# Mutating a helical minibinder against HXX25_12415

The target is the UPF0235 protein HXX25_12415 from Alphaproteobacteria.

Target sequence: MPALKPAGFSISVRLTPNARRDSLDGWETDADGQDVLRAHVRAVPEKGKANAALVKLLAKRMGIGKTRLTLTRGQTSRIKTIAIACEAGEAGALAAKLTEADT

Starting binder sequence: MSEIERLEAFIEILEEEQKIYSRALRRAFRALDRAEGGREERRAQRNFRRAMRRADRFDNFLNSLVDRLEEMKEAEAEEANQ

This is the structural model for those sequences.
Amino acid sequence: MPALKPAGFSISVRLTPNARRDSLDGWETDADGQDVLRAHVRAVPEKGKANAALVKLLAKRMGIGKTRLTLTRGQTSRIKTIAIACEAGEAGALAAKLTEADT
Amino acid sequence: MSEIERLEAFIEILEEEQKIYSRALRRAFRALDRAEGGREERRAQRNFRRAMRRADRFDNFLNSLVDRLEEMKEAEAEEANQ
């Protein structure tokens, strides 16, 4: 019987800094068929401020603490990969919280 | 320094400490992912859950201070309107 593993998951995010407001703006599919979440943050891109704002925005949307989120790729790129730590039963519920676009 | 500025500085310090908890949680997650069953896996599961609980407690504390800061700024704005 295979052992149960934590069900952490990753998402790709297209981050736009210097925006008028912080928002999550729905999913798009890139040319490779990968789903990418669109996000806007007010923070400037310098010194990791936009990355920090993105993590804060995602954590708030999912109702979890920032320590569960890790920026694993794209420190200096507009397309980021965020890993989310969670137990196996949580992943679907957390991911579902990201499907609704802000207005 | 004002009360608001002191709390902002304290929150900034805690945000640096938050990285310690995040790294510990990531290590525990990777250890569980690598575990090959049996005693090793059960230990890794316990460690991961403990690391998650510790991280969640720290985040809850930090979030409560952020909420407090927002309340103080809101109260200051209300005073300015009177």

All structures and effects on binding described here are computed, and none has been tested by experiment.

## Trial 1: R26L+Q45Y

Binder R26, on helix 1, grazes target T70, T72 and A83, while Q45, on helix 2, just reaches target L4. The R26L+Q45Y variant is predicted to bind about as well as the starting sequence, which remains the working design. L26 rests against target T70 and Y45 hydrogen-bonds to target E87, but together these contacts bring no evident benefit.

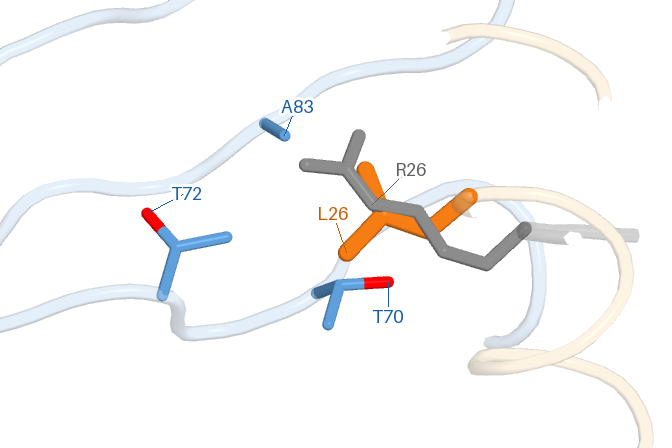
R26L beside target T70, T72 and A83, with the old side chain gray, the new one orange and target residues blue. Here and below, any dashes link polar atoms that lie close in one sampled model; the description keeps to bonds found in a majority of the models.

## Trial 2: S22R+F48M+D56Q

Binder S22 lies against target T67 and hydrogen-bonds to its backbone, F48 contacts target C86, and D56 forms a salt bridge with target R68. With these mutations, predicted binding is severely impaired, and they are dropped. The variant cannot be placed reliably on the target. A bulky arginine near target R68 and the loss of that residue's acidic partner are plausible causes, but no mutation is tested alone.

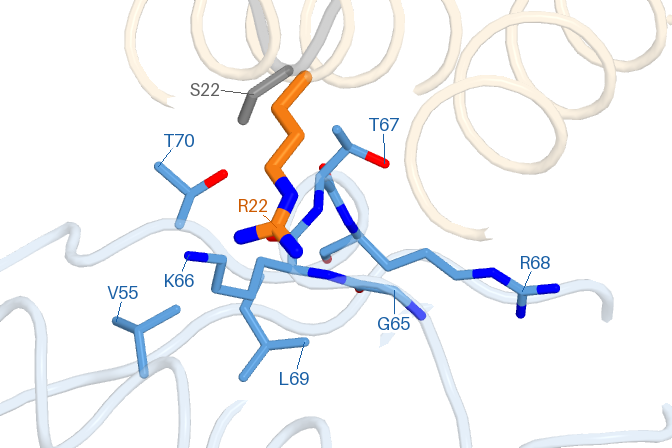
S22R overlaid on the earlier design's pose, with target V55 and G65 through T70.

## Trial 3: E41Q+M52L

On binder helix 2, E41 touches target A3, and M52 lies across target C86 and E87. Modeled binding after E41Q+M52L is better, and this becomes the working design.

Q41 has no stable partner, while L52 nestles against target R68, A85 and C86. The binder loses the S22 hydrogen bond and the A55 contact, both with target T67. Leucine probably suits the nonpolar surface formed by target A85 and the stem of R68, although removing the charge at binder position 41 may also contribute.

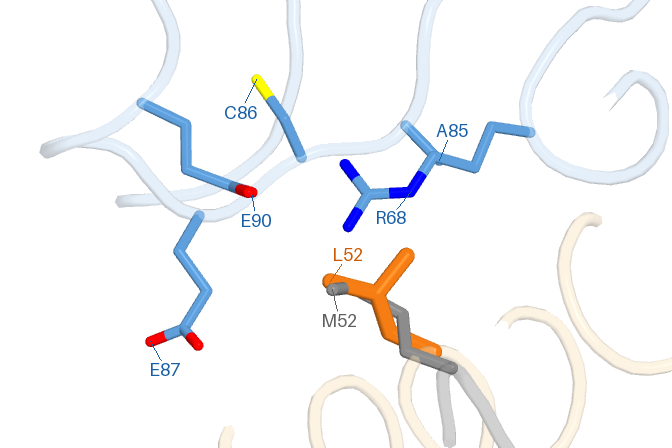
M52L among target R68, A85, C86, E87 and E90.

## Trial 4: R26M+D33A

Binder R26 now leans on target T70, and D33 brushes target K5. R26M+D33A gives a weaker predicted binder and is not kept. M26 still meets target T70, and A33 has no lasting contact. Binder S22 regains its backbone hydrogen bond, but L52 loses target A85. That loss, or removing an acid near target K5, could account for the decline.

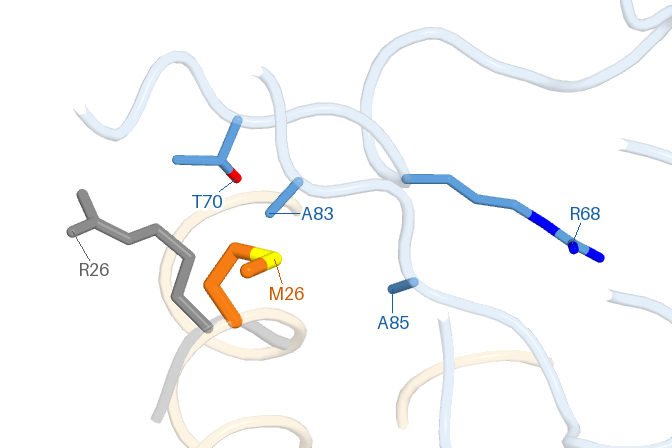
R26M with target R68, T70, A83 and A85.

## Trial 5: L32F+L52V

Binder L32 sits on P6 in a target loop, and L52 contacts target R68, A85 and C86. For the L32F+L52V variant, the interface is predicted to be weaker, so both leucines stay. There is no trustworthy pose to inspect. Valine may be too short for its patch, or phenylalanine too large beside the proline.

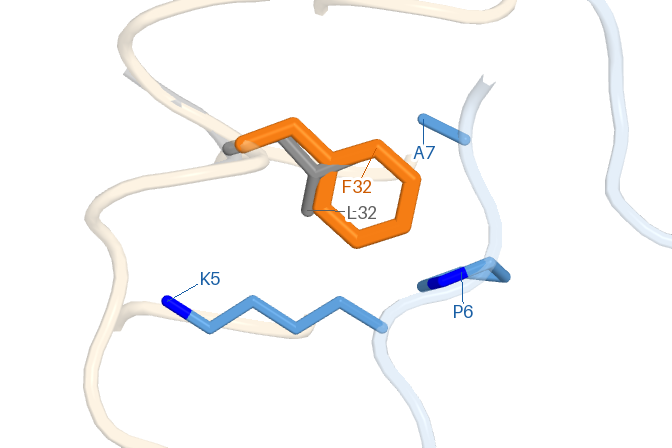
L32F superimposed on the earlier design's pose, near target K5, P6 and A7.

## Trial 6: V66E

Binder V66, on helix 2, makes no consistent contact with the target. Introducing V66E improves predicted binding, and the mutation is carried forward.

Binder E66 forms a salt bridge with target K66. Binder Q18 gains a hydrogen bond to target T67 and A55 touches that threonine again, while L25 loses target R68. The charge pair may help, but so may simply replacing valine, whose β-branched side chain is poorly suited to a helix.

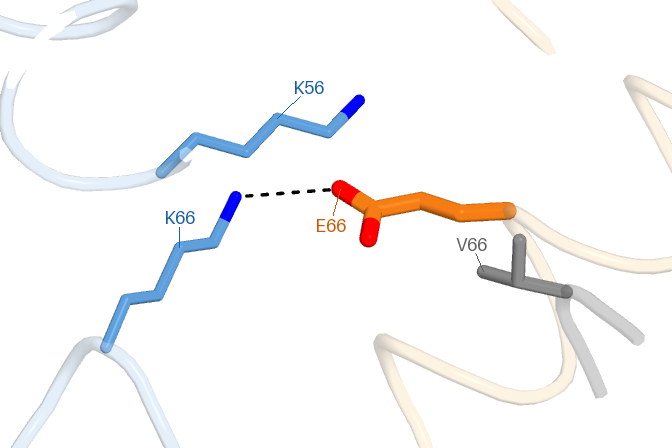
Binder V66E with target K56 and K66.

## Trial 7: Q41L

Binder Q41 only skims target L4. Computed binding after Q41L is on par with that of the working design, which keeps its glutamine. L41 makes only glancing contact with target A3 and L4, so the position is probably too peripheral to bury much nonpolar surface.

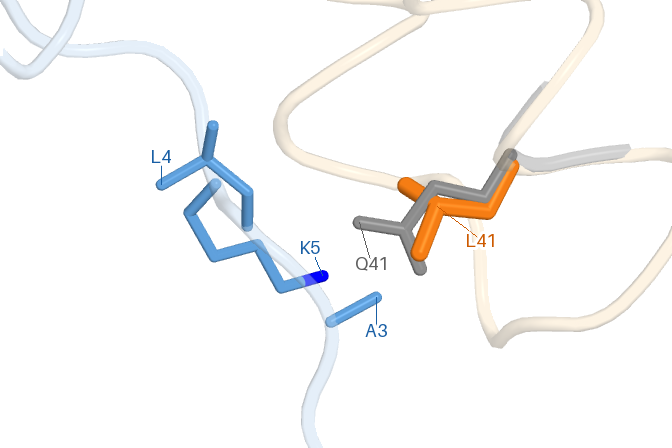
Q41L near target A3, L4 and K5.

## Trial 8: E15W

Binder E15, on helix 1, forms a salt bridge with target K66. E15W yields a worse binder in the prediction and is set aside. The tryptophan lies against target K56 and K66, but the original salt bridge disappears, as does the one from binder E66. Packing against these lysines apparently cannot make up for the lost charge pairing.

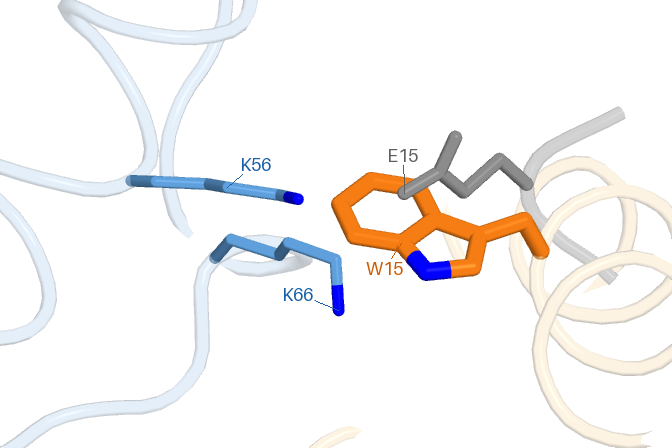
E15W alongside target K56 and K66.

## Trial 9: Q18N

Binder Q18 rests against target K66 and T67 and hydrogen-bonds to the latter. The Q18N variant is expected to bind less well, so glutamine stays. N18 preserves the hydrogen bond but loses the packing, although binder L25 recovers target R68. Glutamine's extra methylene seems to matter, letting it cover the surface as well as place its amide.

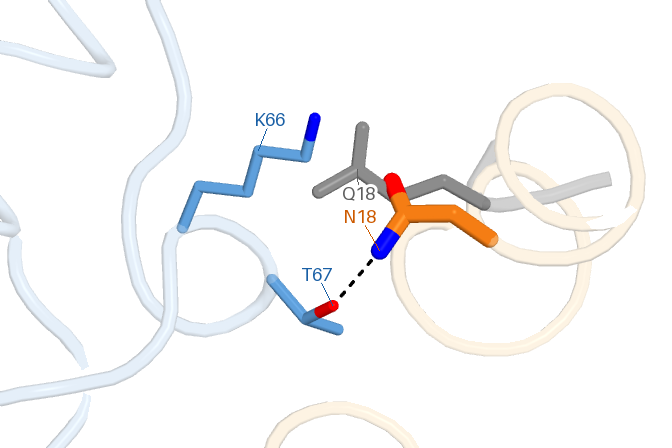
Q18N next to target K66 and T67.

## Trial 10: F29M

Binder F29, on helix 1, presses against target loop residues P6 and A7. With F29M, the predicted verdict is an improvement, and the working design takes the methionine. M29 trades the loop contacts for A85 on a target strand. A slimmer, more flexible side chain probably fits between loop and strand more easily than a rigid ring.

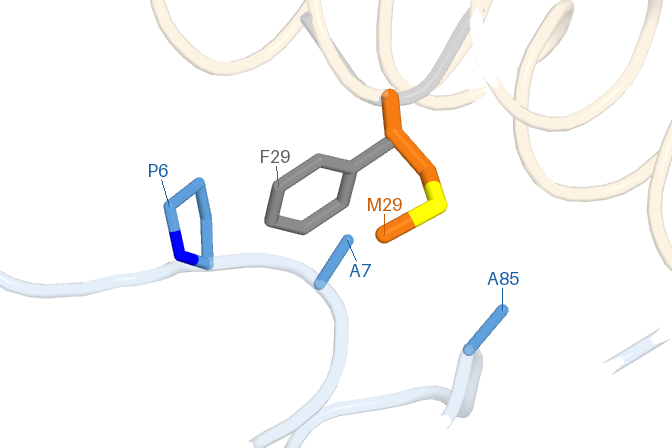
F29M with target P6, A7 and A85.

## Trial 11: L62F

Binder L62 makes marginal contact with target K66. Predicted binding after L62F roughly matches that of the working design, and leucine is retained. F62 does settle against the lysine, but covering more of a flexible, charged side chain appears to be worth little.

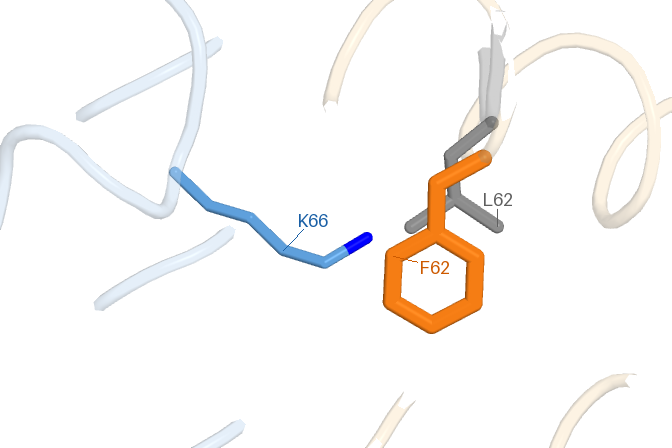
L62F beside target K66.

## Trial 12: L52H+L62E

Binder L52 covers target R68, A85 and C86, while L62 sits at the fringe of target K66. L52H+L62E makes a poorer modeled binder and is discarded.

E62 gains a salt bridge with target K66, but H52 only grazes target R68, and binder F48 loses target C86 and E87. On helix 1, binder Q18 shifts its hydrogen bond to the backbone of target K66, while Y21 and S22 pick up target T67. The lost nonpolar packing likely outweighs the new charge pair, though the mutations are not separated.

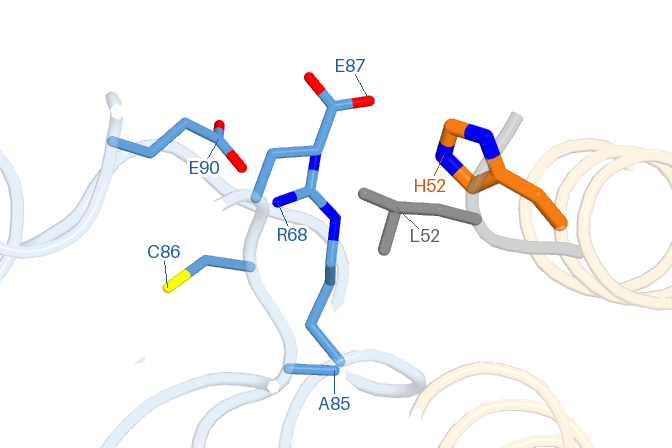
L52H among target R68, A85, C86, E87 and E90.

## Trial 13: L25V

Binder L25, on helix 1, contacts target A85. For the L25V variant, predicted binding is far worse, and the working design keeps leucine.

V25 scarcely reaches the alanine. Binder F48 picks up that contact, but Q18 loses both its packing against target K66 and its hydrogen bond to target T67. Leucine's reach seems to help seat helix 1, and valine's low helix propensity may add to the cost of a seemingly conservative change.

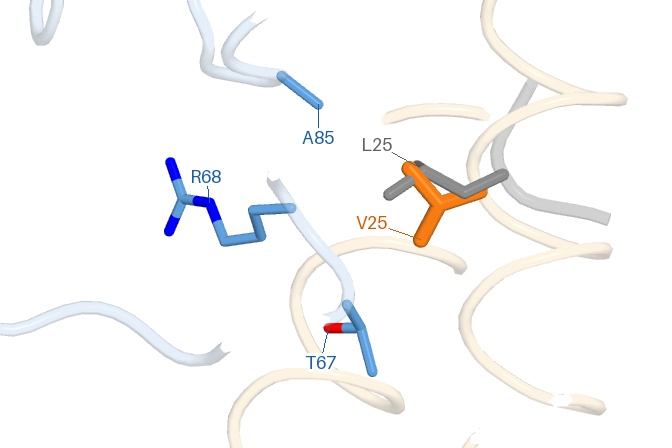
L25V with target T67, R68 and A85.

## Trial 14: F48K+R49Y+L52Q

Binder F48 lies against target A7, C86 and E87, R49 forms a salt bridge with target E87, and L52 meets target R68, A85 and C86. Introducing all three mutations greatly impairs computed binding, and none is kept. No dependable pose emerges. Putting polar groups on a largely nonpolar patch while removing a charge pair is a likely cause, but the blame cannot be apportioned.

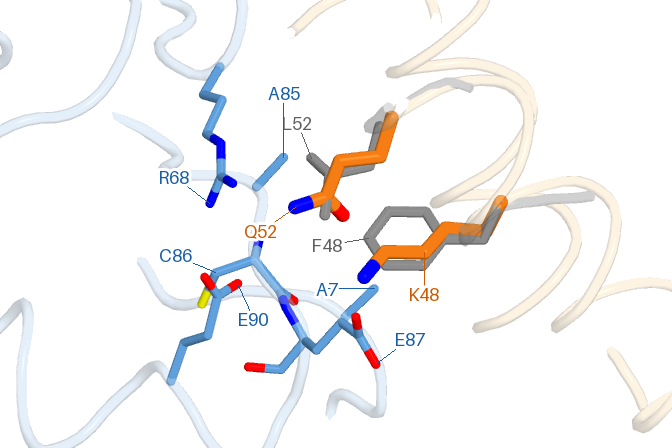
F48K+L52Q overlaid on the earlier design's pose, with target A7, R68, A85, C86, E87 and E90.

## Trial 15: E66F

Binder E66 is paired with target K66. Modeled binding after E66F is about level with that of the working design, so glutamate stays. F66 finds no stable partner, while binder L32 gains target A7 and F48 gains target A85. Either these contacts offset the missing salt bridge, or the earlier benefit of V66E comes mostly from removing valine.

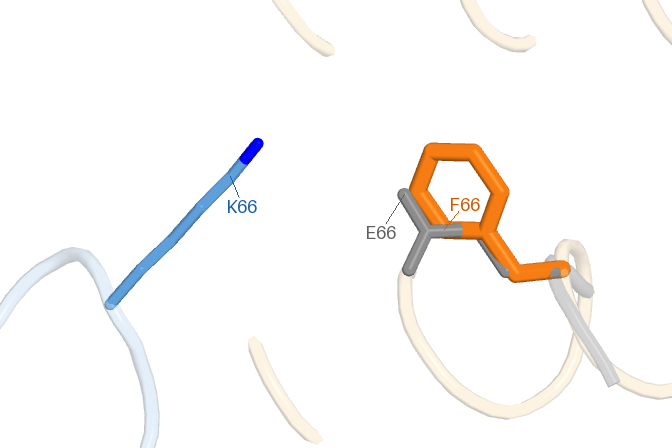
Binder E66F near target K66.

## Trial 16: M29Q+Q45R+L65Y

Binder M29 touches target A85, whereas Q45 and L65 have no persistent target contacts. M29Q+Q45R+L65Y gives a better predicted binder and becomes the working design.

Q29 lies against target A7 and A85 and hydrogen-bonds to the backbones of target A7 and I84. R45 merely brushes target P6, and Y65 remains without a steady partner. Binder L25, L32 and D33 gain contacts with target R68, A7 and K5, respectively. The glutamine amide bridging loop and strand is the most appealing explanation, but the other two mutations may share the credit.

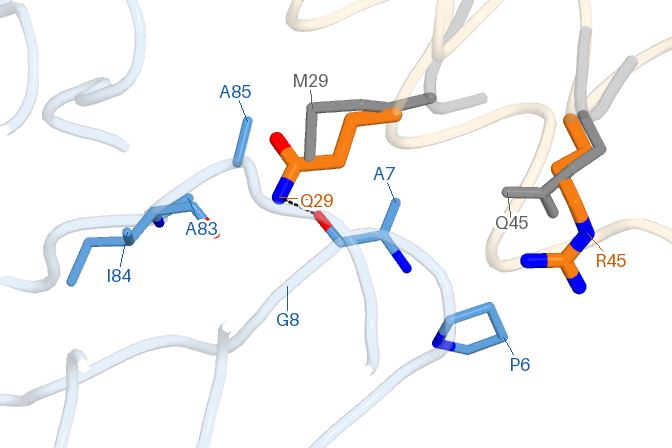
M29Q+Q45R with target P6, A7, G8, A83, I84 and A85.

## The final design and what the target favors

The best design carries F29Q+E41Q+Q45R+M52L+L65Y+V66E relative to the start. It is predicted to bind far better, with a confidently modeled interface.

Final sequence: MSEIERLEAFIEILEEEQKIYSRALRRAQRALDRAEGGREQRRARRNFRRALRRADRFDNFLNSYEDRLEEMKEAEAEEANQ

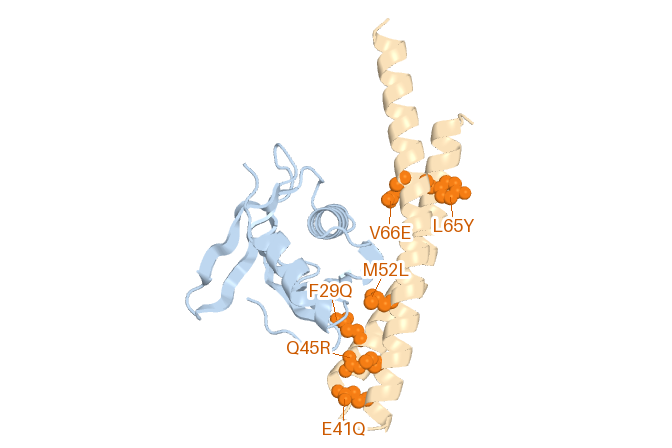
The final complex, with the target pale blue, the binder pale orange and side chains that differ from the start as orange spheres.

The predictions favor a nonpolar center over target A85, C86 and the stem of R68, supplied by binder L25, F48 and L52. The evidence is clearest for L25, since the other two change only in combinations. Beside this center, binder position 29 does better with a slim, flexible side chain than with phenylalanine, and glutamine there can also engage the target backbone. Binder L32 and D33 cover the target loop from K5 to A7.

Around the center, the models favor polar complementarity, with binder E15 opposite target K66 and the full length of Q18 against target T67. The final design also retains binder D56 opposite target R68, R49 opposite target E87, and D59, which is never varied, hydrogen-bonded to target K66 and T67.

The predictions argue against shortening binder L25 or Q18, exchanging E15 for a bulky aromatic, and combinations that put valine or polar residues at position 52. Extra hydrophobic bulk at binder positions 41, 62 and 66 brings no predicted gain over the working design.